# Residue replacements in an antibody Fv designed against ADP-ribose pyrophosphatase

Target, ADP-ribose pyrophosphatase from Chloroflexota: MSPLQIERTQSSETVFDGRLIDVRRDTVRLPNGMTAEREIVVHPNVIGVVPELPDGRIVLVRQFRKSAERILLEIPAGGIDEGETPEQAVAREMAEETGYRVGSVESLGSFYTSPGYSTEFMYLFTATDLESGPPTEDTDEIEVVELPLADALSRLPDREMADAKTQIALLLYARRQESR

Starting Fv, heavy-chain and light-chain variable domains: VH: EVQLQESGPSLVKPSQTLSLTCSVTGDSVKKRSWSWIRKFPGNKLEYMGYITRKGKTRYHPSLKSRISITRDTSKNQHYLQLSSVTTEDTATYYCANKPLYYWGEGTLVTVSA VL: DIVLTQSPATLSVTPGDSVSLSCRASQSVAYILHWYQQKSHESPRLLIKYVKELESGIPSRFSGSGSGTDFTLSINSVETEDFGMYFCQQSLSRHFTFGGGTKLEIK

This is the structural model for those sequences.
Amino acid sequence: MSPLQIERTQSSETVFDGRLIDVRRDTVRLPNGMTAEREIVVHPNVIGVVPELPDGRIVLVRQFRKSAERILLEIPAGGIDEGETPEQAVAREMAEETGYRVGSVESLGSFYTSPGYSTEFMYLFTATDLESGPPTEDTDEIEVVELPLADALSRLPDREMADAKTQIALLLYARRQESR
Amino acid sequence: EVQLQESGPSLVKPSQTLSLTCSVTGDSVKKRSWSWIRKFPGNKLEYMGYITRKGKTRYHPSLKSRISITRDTSKNQHYLQLSSVTTEDTATYYCANKPLYYWGEGTLVTVSA
Amino acid sequence: DIVLTQSPATLSVTPGDSVSLSCRASQSVAYILHWYQQKSHESPRLLIKYVKELESGIPSRFSGSGSGTDFTLSINSVETEDFGMYFCQQSLSRHFTFGGGTKLEIK
Repeated sequence: MSPLQIERTQSSETVFDGRLIDVRRDTVRLPNGMTAEREIVVHPNVIGVVPELPDGRIVLVRQFRKSAERILLEIPAGGIDEGETPEQAVAREMAEETGYRVGSVESLGSFYTSPGYSTEFMYLFTATDLESGPPTEDTDEIEVVELPLADALSRLPDREMADAKTQIALLLYARRQESR
Repeated sequence: EVQLQESGPSLVKPSQTLSLTCSVTGDSVKKRSWSWIRKFPGNKLEYMGYITRKGKTRYHPSLKSRISITRDTSKNQHYLQLSSVTTEDTATYYCANKPLYYWGEGTLVTVSA
Repeated sequence: DIVLTQSPATLSVTPGDSVSLSCRASQSVAYILHWYQQKSHESPRLLIKYVKELESGIPSRFSGSGSGTDFTLSINSVETEDFGMYFCQQSLSRHFTFGGGTKLEIK
């Protein structure tokens, strides 16, 4: 059996230069000597966070997702800005979306969100020592929802929780809590 | 080594548009987000706004109707335009990267009749 | 807007003194607070980012502390090259704001 081999890029063309994403088309050489085209969505890397309140509730956000045409209940998430570590992006995004200032963050894992076509890589965290404050951005499009973990887990089969990063984060968080 | 240099007129008349250029060397303007900051007489600093790697802009709310930040990746430059200036816009203007780690030398712009 | 209030406005000291400069925020900025130095006829220079992270090349006599709304820049044994303006800055909000500055001057 031959080991898996990389596909070497022969040429690359940006076919869409968007406000958030680029789409590029790469011509690659396959291991068998043939060529193929790969359509790649270039997306910024992101963070997601499970914010923990002292009473054991977690902080979620509800918003309309245009690409899914659905209102979803999700963990807070967002892009990593220039000059930020992933941890610093958590602090900024939490203040933007929920108003909570974060005292401490801890890694919960990381993964590619859809590697079949997207470059997007997500860093997950838990966040503690939360302090309430006014949101630093307009939040008219976001509803903050605070739930006990058990309640959030019971909703995972529901359509409003049909967000992969949220399901992954809550399941990883629940497993970590059990082993403590 | 990233270097930033502001250029433009040192004197602008009221009601005109102030236009400044930031020339970047040692890095590509396309690869970073870029900021403009000004320092008033009396040492008050004001963050004016920035432009991202994807060309998205964000401005201080008090300036939003008058300010424009743009870039030209082929010239490796980014620009500030501030319209309808008054004497209260007299300040030293700095360009910087967005997190404010690298600053230009600054250029004094006086708004006077 | 998140207002940063620095005190004192002016601090007159003799080289060798140890000093503390205060920055108070109108809202919590968690730990997203930075310090800059600006000497006469120079551009601002980043000293400390995220409350306590010293920038490369900054002497260890500089240190930062605080969280939330109350922050302090400390200079242990002031040297003659330390005189100038000091500004705090927050970036928790994308509307970055600066404090009004503290002038550190020779007595």

All structures and outcomes here are computed, and none is measured. Numbering is sequential along each chain and follows no antibody scheme.

The site has two contrasting parts. The heavy-chain loops mainly meet acidic target residues: Asp17, Asp22, Asp81, Glu82 and Glu137. The light-chain loops lie along a target helix bearing Gln88, Ala91, Arg92, Ala95 and Glu96, and extend to target Arg101, Pro134 and Thr136. Each mutant is compared with its parent, the best design up to that point.

## 1. Heavy-chain p.Arg32Lys

Heavy-chain p.Arg32Lys leaves predicted binding essentially unchanged, and the parent is kept. In CDR-H1, arginine rests against target Glu82 and forms a salt bridge with it. The shorter lysine keeps the packing but loses the bridge, which suggests that this particular ion pair contributes little.

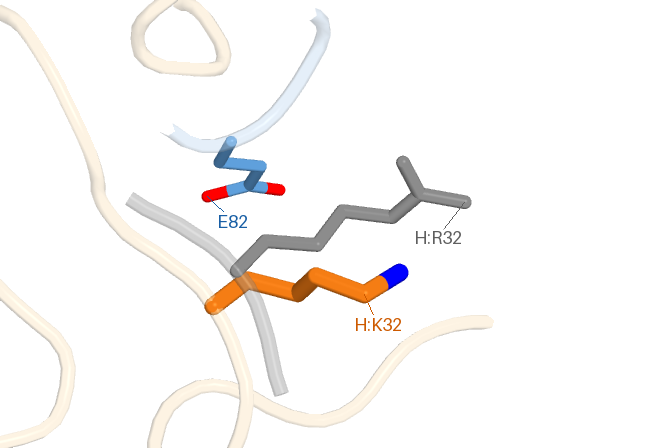
Heavy-chain p.Arg32Lys beside target Glu82, with the old side chain in gray, the new one in orange and the target in blue. The close-ups each come from a single predicted structure, whose polar contacts are dashed; only those that persist from model to model count as bonds in the text.

## 2. Light-chain p.Ser28Lys, p.Ala30Tyr, p.Ile32Met and p.Arg94Asn

Together, these replacements make predicted binding much weaker. In the parent, light-chain Ser28 and Ala30 contact target Arg101, light-chain Ile32 touches target Ala91, and light-chain Arg94 pairs with target Asp81 and Glu96. The mutant cannot be placed reliably on the target. Removing a charge from the acidic pair and adding one near Arg101 could both hurt, but neither change is isolated.

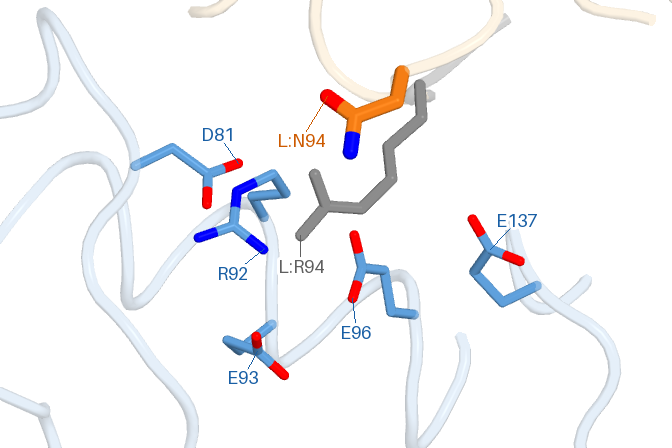
Light-chain p.Arg94Asn, overlaid on the parent's pose, with target Asp81, Arg92, Glu96 and Glu137.

## 3. Light-chain p.Ser93Tyr

Predicted binding is much weaker with light-chain p.Ser93Tyr. The small CDR-L3 serine sits against target Thr136, whereas the mutant has no dependable binding orientation. An aromatic ring may be too large for this spot.

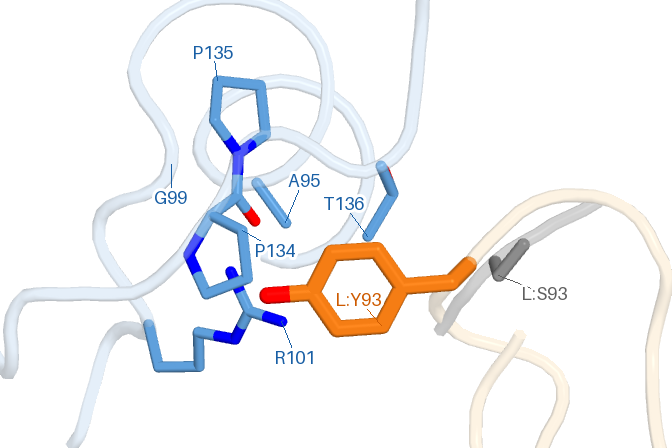
Light-chain p.Ser93Tyr, overlaid on the parent's pose, near target Ala95, Arg101, Pro134 and Thr136.

## 4. Heavy-chain p.Lys98Asn

Heavy-chain p.Lys98Asn greatly weakens predicted binding. The CDR-H3 lysine forms a salt bridge with target Asp81, which the shorter, neutral asparagine cannot reproduce. The modelled complex becomes uncertain, suggesting that this charge pair anchors the Fv.

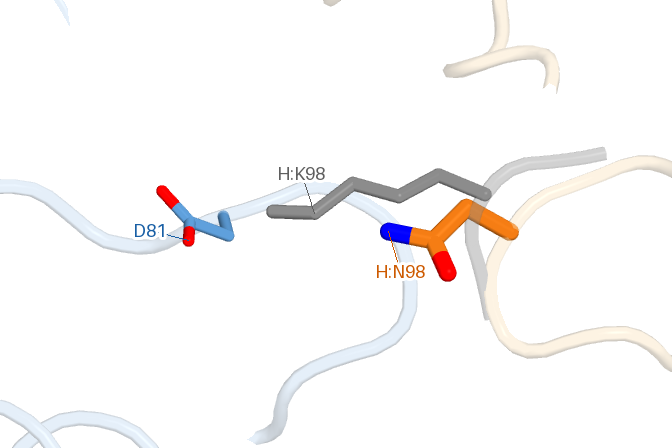
Heavy-chain p.Lys98Asn, overlaid on the parent's pose, beside target Asp81.

## 5. Heavy-chain p.Lys54Ser; light-chain p.Tyr50Ser, p.Ser93Tyr and p.Arg94Lys

This combination gives much weaker predicted binding. It removes heavy-chain Lys54, which bridges target Asp17 and Asp22, and light-chain Tyr50, which hydrogen-bonds to target Gln88. Light-chain position 94 stays positive, but without a trustworthy placement its contacts are unknown. Because light-chain p.Ser93Tyr is very damaging alone, the other replacements cannot be judged.

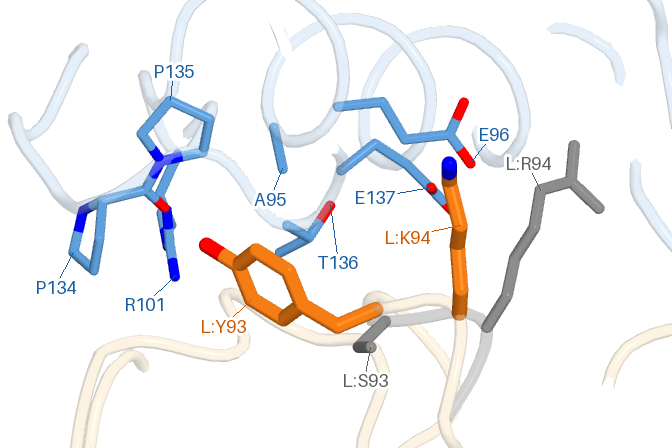
Light-chain p.Arg94Lys and p.Ser93Tyr, overlaid on the parent's pose, with target Glu96, Thr136 and Glu137.

## 6. Heavy-chain p.Pro99Arg

With heavy-chain p.Pro99Arg, predicted binding is far weaker. The CDR-H3 proline lies against target Glu82. Arginine instead forms salt bridges with target Asp81 and Glu84 but approaches the positive target Arg92, while heavy-chain Arg32 loses its bridge to Glu82. Repulsion and the loss of proline's fit and rigidity may outweigh the new ion pairs.

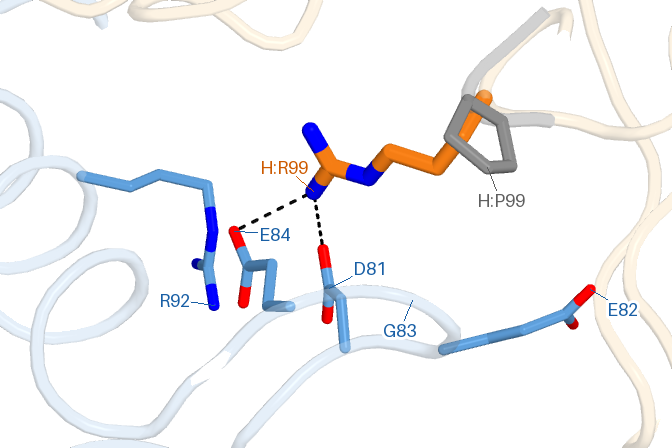
Heavy-chain p.Pro99Arg among target Asp81, Glu82, Glu84 and Arg92.

## 7. Heavy-chain p.Pro99Asn; light-chain p.Gln27Met, p.Ser93Gln and p.Arg94Asn

Predicted binding weakens sharply with these replacements, and no convincing complex emerges. Methionine cannot replicate the hydrogen bond from light-chain Gln27 to target Arg101. The mutant also gives up the proline against target Glu82, enlarges the residue beside target Thr136 and removes the charge facing target Asp81 and Glu96. Any of these could contribute.

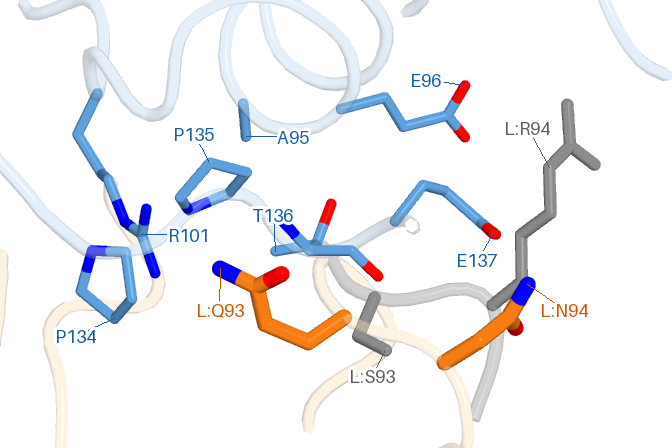
Light-chain p.Arg94Asn and p.Ser93Gln, overlaid on the parent's pose, near target Glu96, Thr136 and Glu137.

## 8. Light-chain p.Phe96Tyr

Light-chain p.Phe96Tyr strengthens predicted binding, and this mutant replaces the starting Fv as the parent. Neither aromatic residue makes a persistent target contact from this CDR-L3 position, but heavy-chain Asn97 gains a hydrogen bond to target Glu82. The added hydroxyl may influence neighboring loops; direct contacts do not explain the gain.

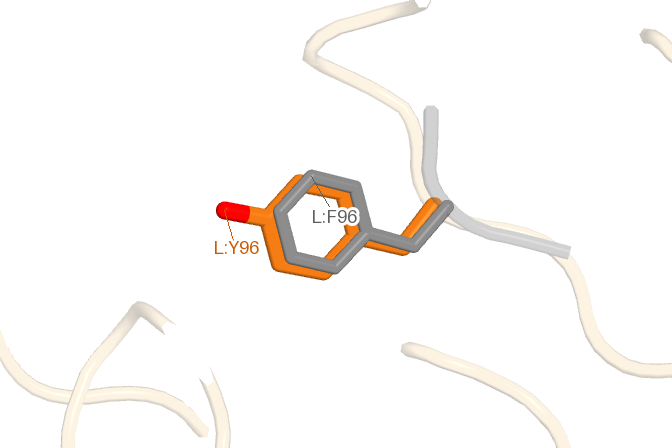
Light-chain p.Phe96Tyr, with no target residue near enough to be drawn.

## 9. Heavy-chain p.Ser33His, p.Lys54Glu, p.Arg58Met and p.Pro99Gly

These replacements leave predicted binding much weaker, and the mutant's position on the target is unresolved. In the parent's orientation, heavy-chain Glu54 would face the like-charged target Asp17 and Asp22, and heavy-chain Met58 could not form the salt bridge to target Glu137. The other two replacements alter residues that contact target Glu82. Charge mismatch is a plausible cause, though not an isolated one.

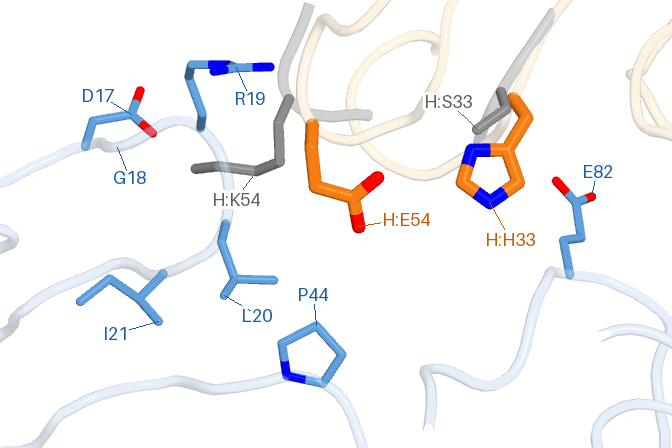
Heavy-chain p.Lys54Glu and p.Ser33His, overlaid on the parent's pose, with target Asp17, Gly18, Arg19 and Glu82.

## 10. Heavy-chain p.Arg58Gly

Predicted binding is weaker after heavy-chain p.Arg58Gly. Glycine forfeits the CDR-H2 salt bridge to target Glu137, and the bridge from heavy-chain Lys98 to target Asp81 also disappears. The arginine may therefore help align the interface beyond its own partner.

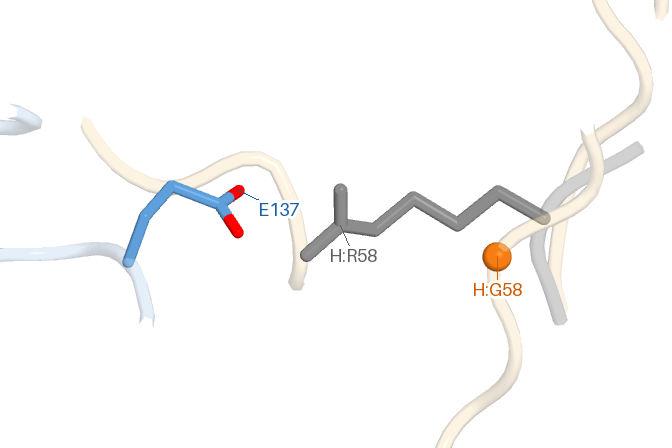
Heavy-chain p.Arg58Gly beside target Glu137.

## 11. Heavy-chain p.Gly55Arg

Heavy-chain p.Gly55Arg gives stronger predicted binding and is carried forward. Where glycine has no lasting contact, arginine forms a salt bridge with target Asp17 and a hydrogen bond to its backbone. The long, positive side chain probably reinforces the acidic patch already engaged by heavy-chain Lys54.

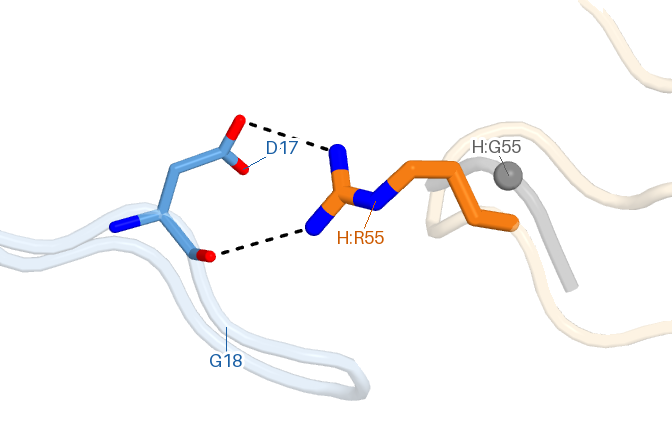
Heavy-chain p.Gly55Arg with target Asp17 and Gly18.

## 12. Light-chain p.Leu92Pro

Much weaker predicted binding follows from light-chain p.Leu92Pro. The CDR-L3 leucine nestles among target Ala95, Arg101 and Thr136, whereas the mutant cannot be positioned with confidence. Proline offers less nonpolar reach and may also distort the loop that carries light-chain Ser93 and Arg94.

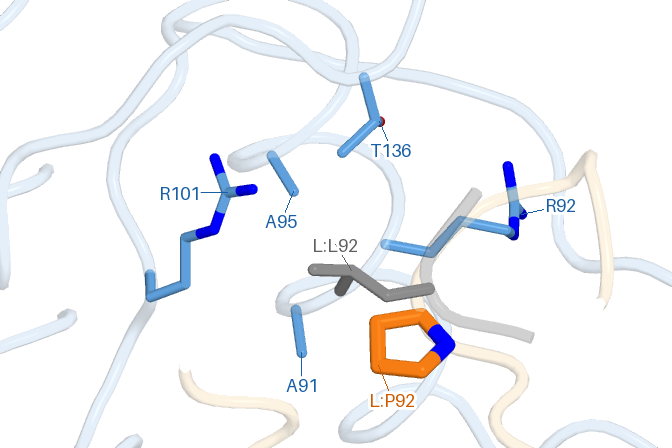
Light-chain p.Leu92Pro near target Ala95, Arg101 and Thr136.

## 13. Heavy-chain p.Arg55Gly, p.Arg58Lys and p.Tyr101Glu; light-chain p.Tyr31Phe

This set weakens predicted binding. Heavy-chain Gly55 surrenders the bonds to target Asp17, and heavy-chain Glu101 loses the tyrosine's packing and hydrogen bond at target Gly83. At target Glu82, a hydrogen bond from heavy-chain Ser33 appears as that from heavy-chain Asn97 goes. The conservative replacements keep their contacts: heavy-chain Lys58 with target Glu137, and light-chain Phe31 with target Gln88 and Ala91. Undoing the gain of mutant 11 likely explains at least part of the decline.

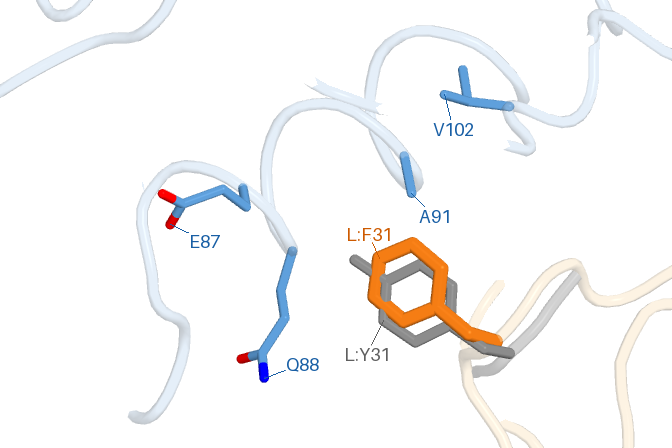
Light-chain p.Tyr31Phe with target Glu87, Gln88, Ala91 and Val102.

## 14. Heavy-chain p.Arg32Lys and p.Arg55Tyr; light-chain p.Ala30His and p.Tyr31Val

Predicted binding is far weaker for this mutant. Heavy-chain Tyr55 fails to hold target Asp17, and light-chain Val31 loses contact with the target helix. Target Glu82 is only grazed by heavy-chain Lys32 and loses its contacts with heavy-chain Asn97 and Pro99. Light-chain His30 trades packing at target Arg101 for contacts with target Val102 and Gly103, including a hydrogen bond to the Val102 backbone, but this apparently cannot offset the combined losses.

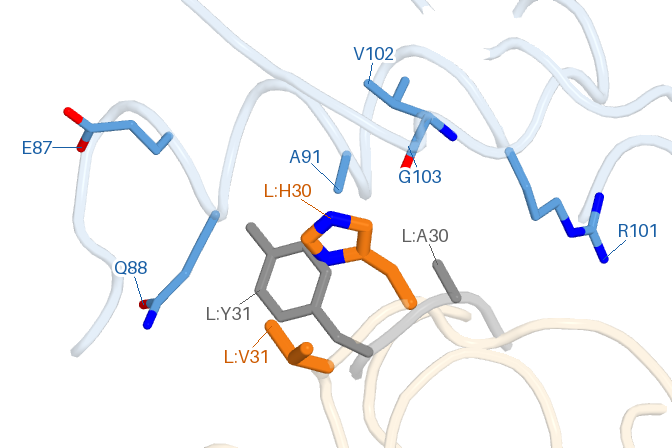
Light-chain p.Ala30His and p.Tyr31Val near target Gln88, Ala91, Arg101, Val102 and Gly103.

## 15. Heavy-chain p.Ser33Gly and p.Tyr101Trp; light-chain p.Ala30Val and p.Ile32Phe

With these replacements predicted binding is stronger, and all are retained. Light-chain Phe32 spans target Gln88, Ala91 and Arg92, where isoleucine reaches only Ala91, and light-chain Val30 stays against target Arg101. Heavy-chain Gly33 preserves the backbone hydrogen bond to target Glu82, which needs no side chain. Heavy-chain Trp101 still covers target Gly83, though without tyrosine's hydrogen bond.

Elsewhere, heavy-chain Arg55 gains a hydrogen bond to the backbone of target Gly18. Target Glu82 loses the packing of heavy-chain Arg32 and the hydrogen bond from heavy-chain Asn97, and light-chain Tyr31 leaves target Ala91. Broader coverage of the helix may outweigh these losses, but no single replacement can be credited.

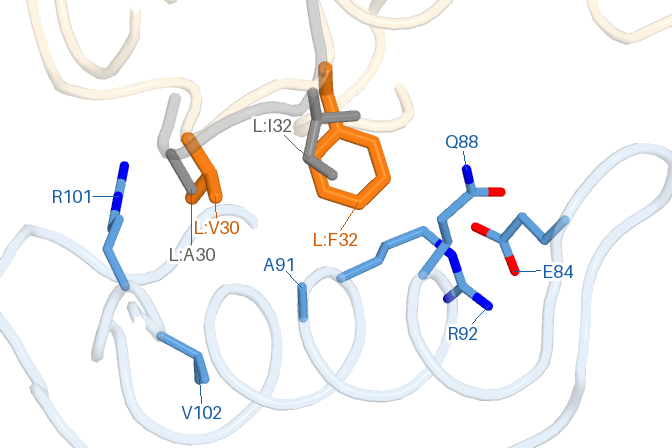
Light-chain p.Ile32Phe and p.Ala30Val with target Gln88, Ala91, Arg92 and Arg101.

## The resulting design and what the predictions favor

Mutant 15 is the best design overall, with much stronger predicted binding than the starting Fv. It carries heavy-chain p.Ser33Gly, p.Gly55Arg and p.Tyr101Trp, and light-chain p.Ala30Val, p.Ile32Phe and p.Phe96Tyr.

Final Fv: VH: EVQLQESGPSLVKPSQTLSLTCSVTGDSVKKRGWSWIRKFPGNKLEYMGYITRKRKTRYHPSLKSRISITRDTSKNQHYLQLSSVTTEDTATYYCANKPLWYWGEGTLVTVSA VL: DIVLTQSPATLSVTPGDSVSLSCRASQSVVYFLHWYQQKSHESPRLLIKYVKELESGIPSRFSGSGSGTDFTLSINSVETEDFGMYFCQQSLSRHYTFGGGTKLEIK

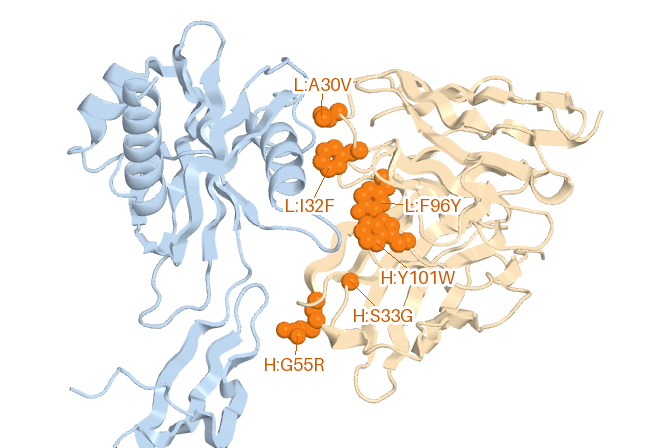
The final complex, with the target in pale blue, the Fv in pale orange and side chains that differ from the start as orange spheres.

The predictions favor long, positive side chains facing the target's carboxylates. Single replacements support heavy-chain Arg55 at target Asp17, heavy-chain Arg58 at target Glu137 and heavy-chain Lys98 at target Asp81. Heavy-chain Lys54 and light-chain Arg94 fit the same pattern, although they are changed only in combinations.

On and around the target helix, the predictions favor aromatic or nonpolar packing, from light-chain Leu92 and, less certainly, light-chain Val30, Tyr31, Phe32 and Tyr50. They also favor a small residue at light-chain 93, tyrosine at light-chain 96, proline at heavy-chain 99 and possibly an aromatic ring at heavy-chain 101.

They argue against removing or reversing the anchoring charges, adding bulk at light-chain 93 and placing proline at light-chain 92. Extra positive charge depends on its surroundings: arginine is favored at heavy-chain 55 but disfavored at heavy-chain 99, where it displaces the proline and approaches target Arg92.